# Side-chain swaps in a nanobody against ribosomal protein bS6

The target is bS6, a protein of the small ribosomal subunit, here from the bacterial candidate phyla. The nanobody's site is a mostly helical, acidic stretch with a leucine and an isoleucine among the charges.

Target sequence, possibly one domain of the protein: MCVKPYELVVLLHPDLEIDVDTPIAAVEKLIKGVGGTISKRDNWGKKRLAYPVRKQQFGIYIYFEVELDPQQIRPLEAALRITEEVMRFLIVNRVVEHRKPLDTPKQKEVTAAAEPAAEEGK

Starting nanobody: EVQLVESGGGLVQTGDSLRLSCAASGSIDGASVWAWFRQAPGKQRELVARVYSDGTIHYADFAKVRFTISRDTAKQTVYLQMSSLRPEDTAVYYCAVRMRRRAYWGQGTQVTVSS

In silico complex, binder last:
């Protein structure tokens, strides 16, 4: 088993602010379901979006540091894509840094993340 | 359409108790969760407590000992009993309800705790 470190950022619908723990647990279950382990989880809170996503001006960012087999990335992305609580997600390789693991969700080398397909995909 | 109206806020002294109420107009029979949030000046809004439709309750760490959430389903009303109030509890308190994928928020009630 070859595991590599990744960062996962999920964008949740802002109405889930009332009970963010339920969708976070759902995402954690998906990560564990592909054999991943979670070394860090951080709720970055509700943020204004640069562009509307599913007609929302805001979203709730949840940051994860995970370890999983690179071959499980596509299955994890597929599972996240059909998860209705998740408006968007981004998975990137976690670069070993001498400082903080992540400055912002968008500053790392962005592997082309699949667009969330649930609401947009028809 | 659901509207939420908070009441029971006011100016109190350290150590006092207050009971906040949140009444819904319109049916909320499909609500999955009721919650109280608060927002202090210059800070982000934070969870105080929530109660799920199955009766499960979750409190923020600062609220576990001093605050109690409850609801009266027949009156479509949720309450927040606050005791041993401190100046740090000064905030606007908001009631919220999640219905399916839609959330409703009240306009807030001010709670001010003087030292």
């Amino acid at each position: 088993m070859c595991v590599k470190p990744y960062e996962l950022v999920v964008l949740l619908h802002p109405d889930l602010e009332i009970d963010v723990d339920t969708p976070i647990a759902a995402v954690e279950k998906l990560i564990k379901g592909v054999g991943g382990t979670i070394s860090k989880r951080d709720n970055w809170g509700k943020k204004r979006l640069a562009y509307p996503v599913r007609k929302q001006q805001f979203g709730i960012y949840i940051y994860f540091e995970v370890e999983l087999d690179p071959q499980q990335i596509r299955p994890l992305e597929a599972a996240l894509r059909i998860t209705e609580e998740v408006m968007r997600f981004l998975i990137v390789n976690r670069v070993v840094e001498h400082r903080k693991p992540l400055d912002t969700p968008k500053q790392k080398e962005v592997t082309a993340a699949a667009e969330p397909a649930a609401e947009e995909g028809k | 359409e659901v509207q939420l109206v908070e009441s029971g806020g006011g100016l109190v002294q350290t150590g006092d108790s207050l009971r906040l109420s949140c009444a819904a107009s319109g049916s909320i029979d499909g609500a999955s969760v009721w919650a109280w949030f608060r927002q202090a000046p210059g800070k982000q809004r934070e969870l105080v407590a929530r109660v799920y439709s199955d009766g499960t309750i979750h409190y923020a760490d600062f609220a576990k000992v001093r605050f109690t959430i409850s609801r009266d389903t027949a009156k479509q009303t949720v309450y927040l009993q606050m005791s041993s109030l401190r100046p740090e509890d000064t905030a606007v308190y908001y009631c919220a309800v999640r219905m399916r994928r839609r959330a409703y928020w009240g306009q807030g009630t001010q709670v001010t705790v003087s030292s």

All structures and outcomes here come from a structural model, so treat them as plausible predictions that no experiment has checked. Numbering runs sequentially along each chain, with no antibody scheme.

At the start, the target's I18 is surrounded by the binder's V33 (CDR1), A96, R98 and A103 (CDR3), and F37 and W105 (framework). Binder arginines supply salt bridges: framework R45 to the target's E17, R50 (CDR2) to its D19 and D21, and R101 (CDR3) to its E84. Every swap is in the binder, and each mutant is made from and compared with the template, the best design so far.

## R50H+A96P

Computed binding goes far down. The model cannot place this mutant reliably, so any explanation rests on the old contacts. Histidine is short and mostly neutral, a poor stand-in for R50's salt bridges, while proline may distort the backbone beside the target's I18.

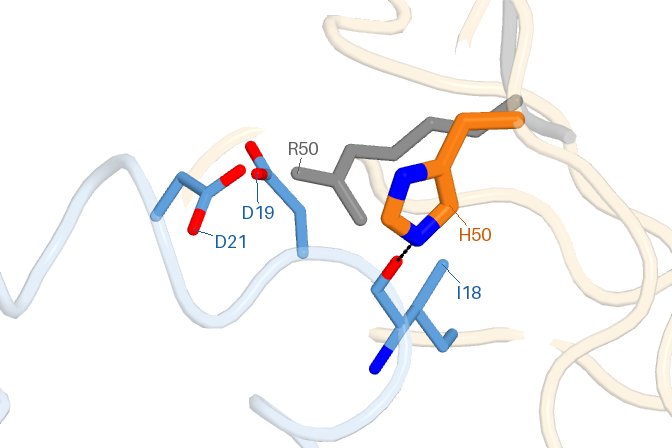
R50H near target I18, D19 and D21, with the old side chain in gray, the new one in orange and target residues in blue. Throughout, dashed lines are the polar contacts of just the one model drawn; some don't hold up in repeat predictions, and the text doesn't count them.

## R50N+R102H

This mutant ranks far worse and has no dependable binding geometry. R50 paired with two target aspartates, while R102 in CDR3 only grazed the target's D15. Removing two positive charges probably weakens attraction to the acidic site.

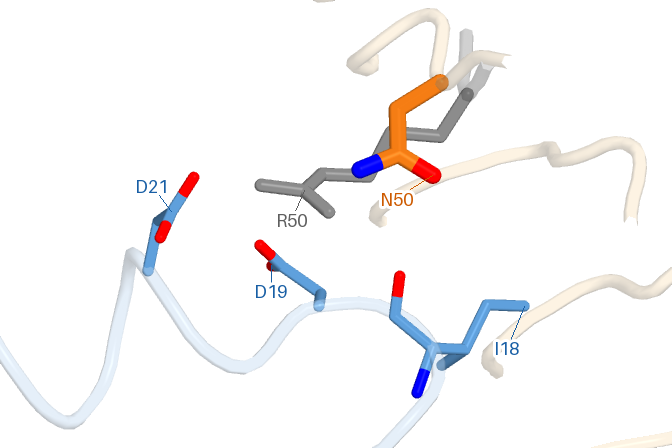
R50N with target I18, D19 and D21.

## R50Q+R101G+A103V

By the model, this combination is much less likely to bind, and its placement is uncertain. It removes the charges paired with target D19, D21 and E84, and adds a branched side chain where A103 lay against target D15 and I18. Any of these could contribute.

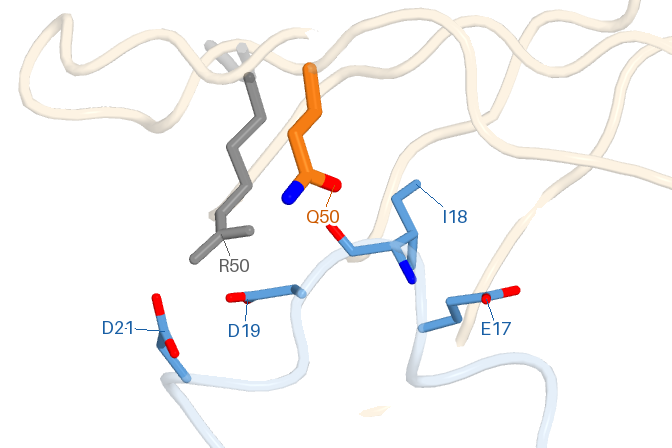
R50Q beside target E17, I18, D19 and D21.

## A96L+R98K+R102K

These CDR3 swaps score far below the template, with no clear docking. The lysines preserve charge, so shape is the likelier problem. Leucine may crowd the target's I18, and lysine lacks the flat end of R98, which rested on target L16 and I18.

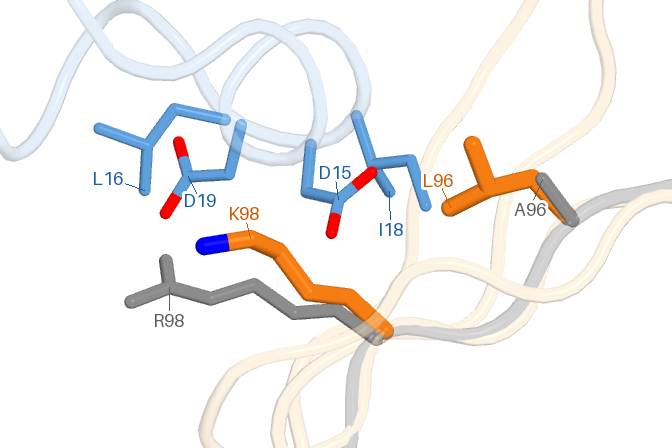
R98K and A96L laid onto the template's pose, with target D15, L16, I18 and D19.

## Y52L+R98I

The pair is computed to be strongly unfavorable, and no trustworthy complex emerges. Y52 in CDR2 lay against the target's D19 and hydrogen-bonded to it, a bond leucine cannot make. Isoleucine at 98 is hydrophobic, but may lack the reach to cover target L16 and I18.

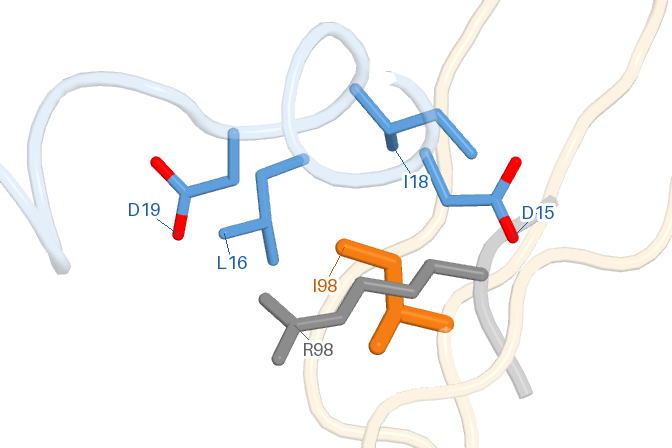
R98I among target D15, L16, I18 and D19.

## V33N+R50H

This mutant ranks far below the template and has no settled position. Asparagine puts a polar amide where valine met the target's I18, and histidine again replaces the arginine serving target D19 and D21. Both packing and charge pairing plausibly suffer.

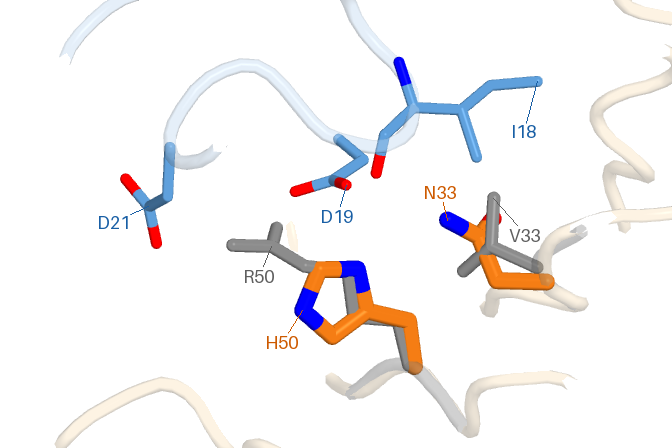
R50H and V33N overlaid on the template's pose, near target I18, D19 and D21.

## A35S+R98Y

Computed binding drops steeply. Serine adds a hydroxyl in CDR1 where A35 just brushed the target's I18, and tyrosine replaces a flexible cation over target L16 and I18. The modelled complex is too uncertain to show which change matters.

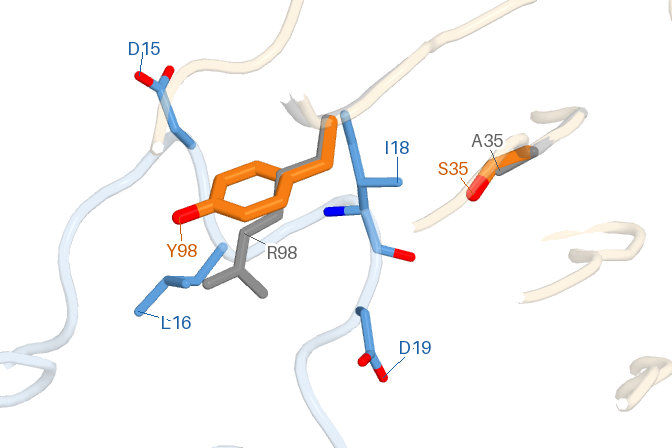
R98Y and A35S laid onto the template's pose, with target D15, L16, I18 and D19.

## R50G+Y52W

The model finds this pair much less likely to bind and cannot position it with confidence. Both old residues held the target's D19. Glycine offers no side chain, and the bulkier tryptophan probably cannot reproduce tyrosine's hydrogen bond.

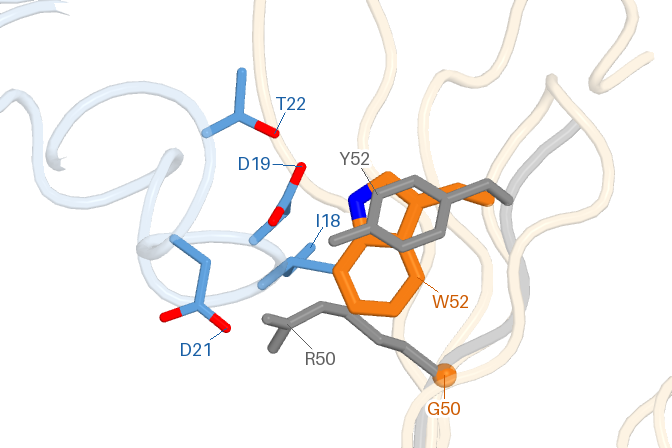
Y52W and R50G overlaid on the template's pose, beside target I18, D19, D21 and T22.

## V33I+R98A

This one scores far below the template, without a reliable pose. Alanine removes most of the side chain that covered target L16 and I18. One extra carbon at 33 presumably cannot compensate, and might itself crowd I18.

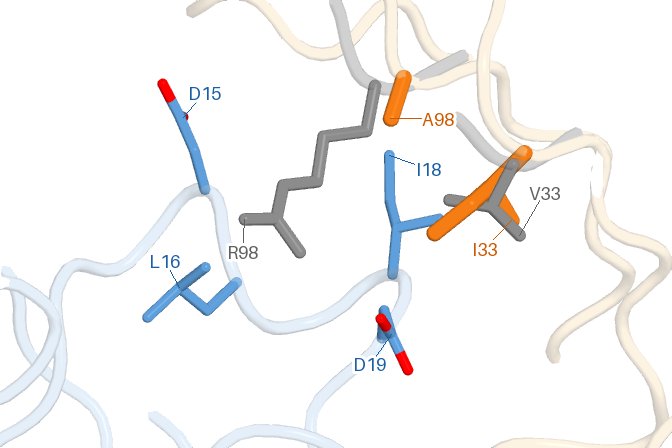
R98A and V33I with target D15, L16, I18 and D19.

## S53R+H58K+A96G

Computed binding goes up. In CDR2, H58 only skimmed the target's D21, whereas the longer, charged lysine forms a salt bridge with it. Position 53 has no consistent target contact before or after, though arginine may add general attraction to the acidic surface.

Glycine at 96 mostly withdraws from the target's I18, which now rests against binder A35 and leaves A103. Binder W105 also loses contact with target E17. The new bridge is an appealing explanation, but the swaps are not separated here. All three enter the template.

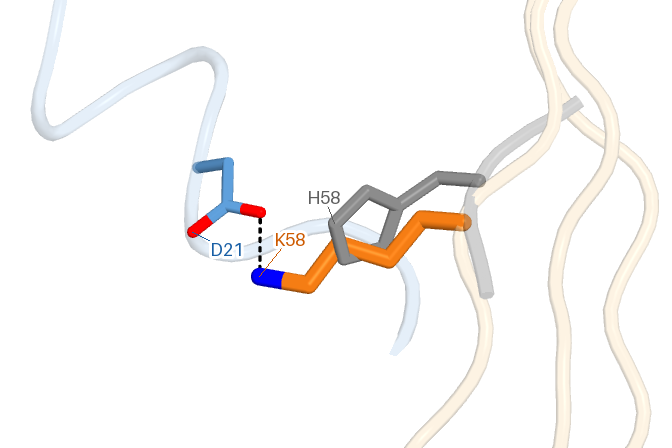
H58K and target D21.

## R50N+R98Y

This mutant ranks better and becomes the template. Tyrosine keeps position 98's contacts with target L16 and I18 and extends them to D15, which also gains a hydrogen bond from the binder's A103 backbone. N50 only brushes target I18 and D19, giving up arginine's salt bridges and its hydrogen bond to the I18 backbone.

Both swaps appeared earlier in mutants that ranked far worse, with different partners and a different template. Perhaps K58 now covers target D21 well enough to spare R50, or G96 lets the ring settle.

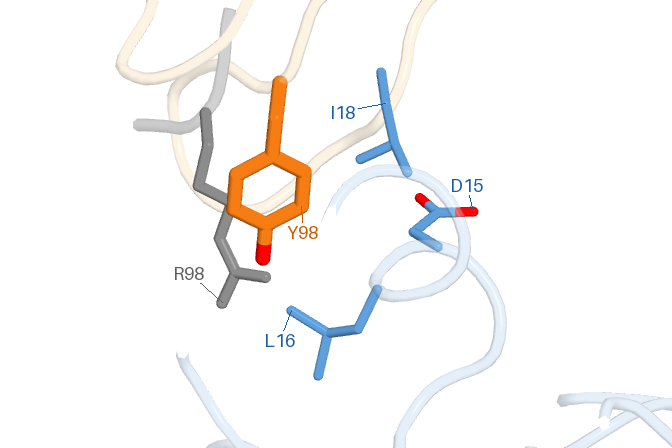
R98Y with target D15, L16 and I18.

## N50R+K58N+Y98R

These swaps are computed to be very unfavorable, leaving no well-defined complex. They remove the ring over target D15, L16 and I18 and the lysine paired with D21. The result is simply the previous template plus K58N. Since that template did dock, K58 appears important in that background.

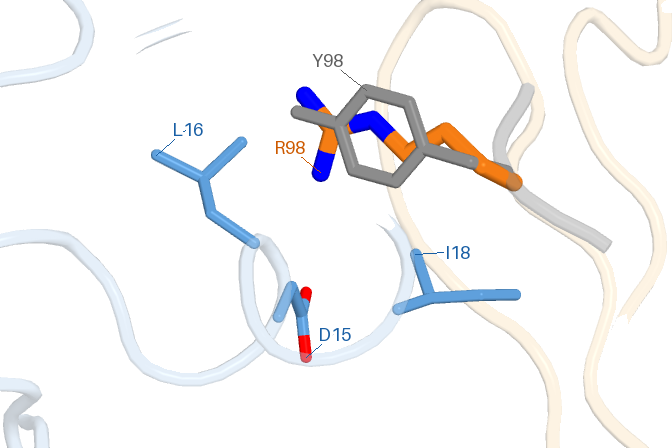
Y98R beside target D15, L16 and I18.

## Y52K+M99L

By the model, this mutant is more likely to bind. K52 still lies against the target's D19 but replaces tyrosine's hydrogen bond with a salt bridge. Binder K58 also settles against target D21, while R101 loses its bridge to target E84.

Neither methionine nor leucine at CDR3 position 99 touches the target steadily. That makes the lysine's charge the more obvious explanation, although an indirect effect of L99 remains possible. Both swaps carry forward.

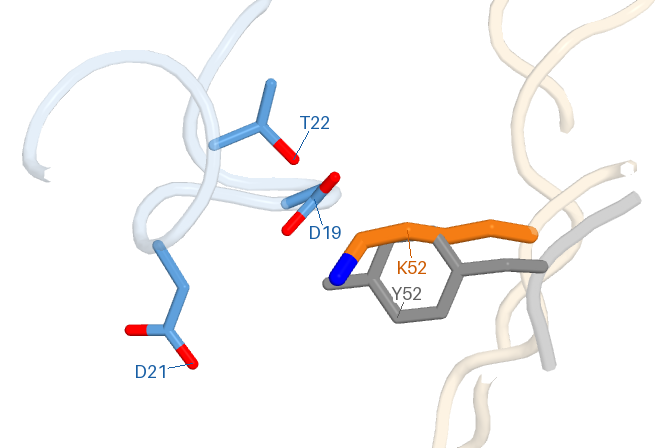
Y52K near target D19, D21 and T22.

## N50Y+G96M+Y98W

Computed binding falls sharply, and the model finds no convincing fit. In the current template, N50 hydrogen-bonds to the backbone of target I18, while G96 and Y98 border that same residue. Enlarging all three probably overfills the space around it.

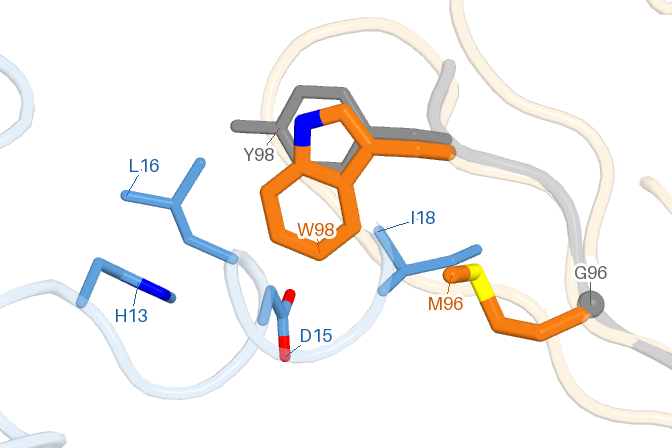
Y98W and G96M laid onto the template's pose, with target H13, D15, L16 and I18.

## N50Q+R102P

The pair ranks far worse. Glutamine keeps the hydrogen bond to the target's I18 backbone, and the visible losses are at target D15. R102 forms a salt bridge with it in the template, but proline hardly reaches it, and binder Y98 loses its contact there too. Proline's missing charge and rigid backbone are plausible causes, though Q50 may contribute.

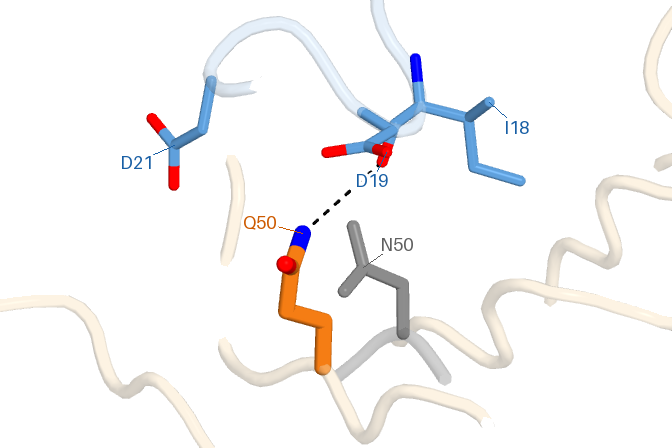
N50Q with target I18, D19 and D21.

## Y98R+A103Q

This mutant scores far below the template. Arginine at 98 contacts the target's I18 but not D15 or L16. Q103 touches target D15 and I18, yet the backbone hydrogen bond to D15 is gone. Binder R101 regains its bridge to target E84 without rescuing the design, which suggests that this charge pair cannot replace a close fit around D15 and L16.

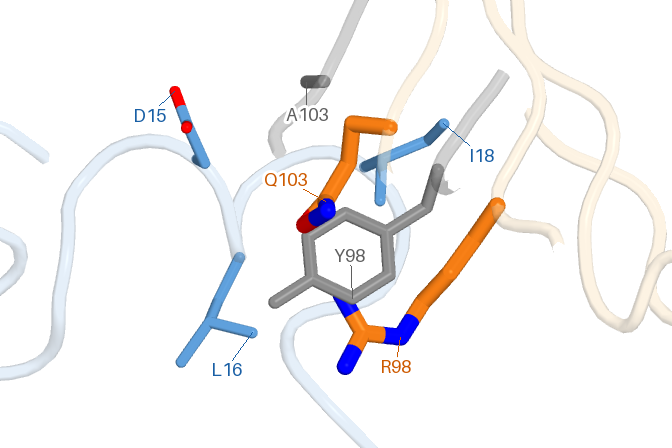
Y98R and A103Q beside target D15, L16 and I18.

## V33L+G96D

The model rates this pair much less likely to bind and leaves its position unresolved. Aspartate would put a negative charge beside the target's hydrophobic I18, within an already acidic site. Leucine may also disturb the fit that V33 has against target I18 and D19.

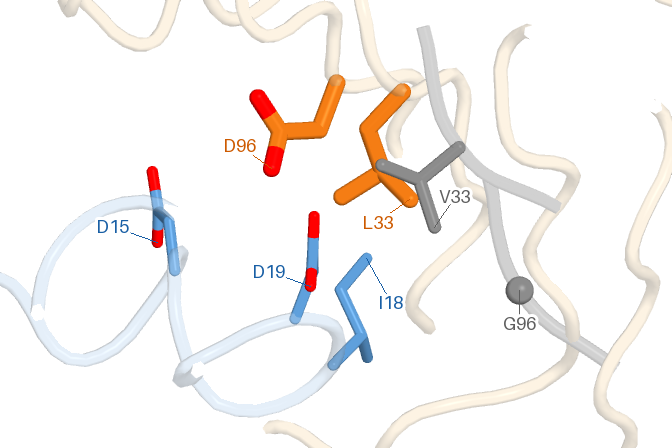
V33L and G96D near target D15, I18 and D19.

## Y98V+R102K

These swaps are computed to be strongly unfavorable, with no secure placement. Valine is probably too small to span target D15, L16 and I18 as tyrosine does. Lysine retains the charge at 102 but may not reproduce arginine's geometry with D15. The template stays.

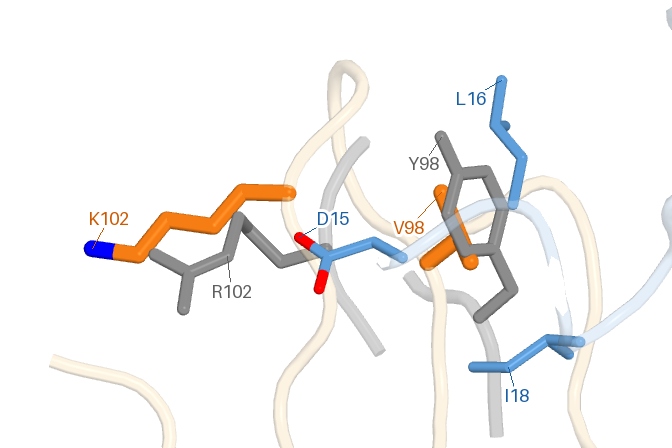
Y98V and R102K with target D15, L16 and I18.

## The final design and what this target wants

The best design is the Y52K+M99L mutant, which differs from the start by R50N+Y52K+S53R+H58K+A96G+R98Y+M99L. It ranks far better than the starting nanobody, and its interface is predicted with confidence.

Final sequence: EVQLVESGGGLVQTGDSLRLSCAASGSIDGASVWAWFRQAPGKQRELVANVKRDGTIKYADFAKVRFTISRDTAKQTVYLQMSSLRPEDTAVYYCGVYLRRRAYWGQGTQVTVSS

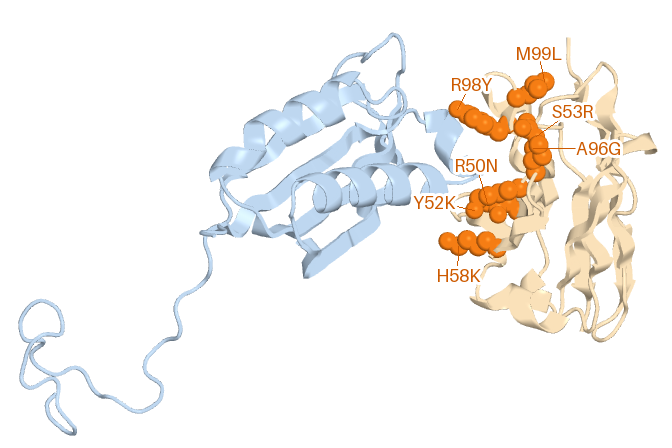
The whole final complex, with the target in pale blue, the binder in pale orange and side chains that differ from the start as orange spheres.

The predictions favor a hydrophobic cradle for the target's I18, made from binder V33, A35, F37, Y98 and W105, with glycine leaving room at 96. In this setting, tyrosine at 98 also covers target D15 and L16, and asparagine at 50 hydrogen-bonds to the I18 backbone.

Around that center, they favor positive side chains matched to individual target acids: binder R45 with E17, K52 with D19, K58 with D21 and R102 with D15. Small A103 adds a backbone hydrogen bond to D15. The bridge to target E84 appears dispensable, and binder R53 and L99 have no demonstrated role of their own.

The modelled results argue against bulk, proline or negative charge at 96, short side chains at 98, and removing a cation without giving its target acid another partner. Each warning comes from combined swaps and may depend on context: R50N and R98Y both occur in mutants that rank far worse, yet both belong to the best design.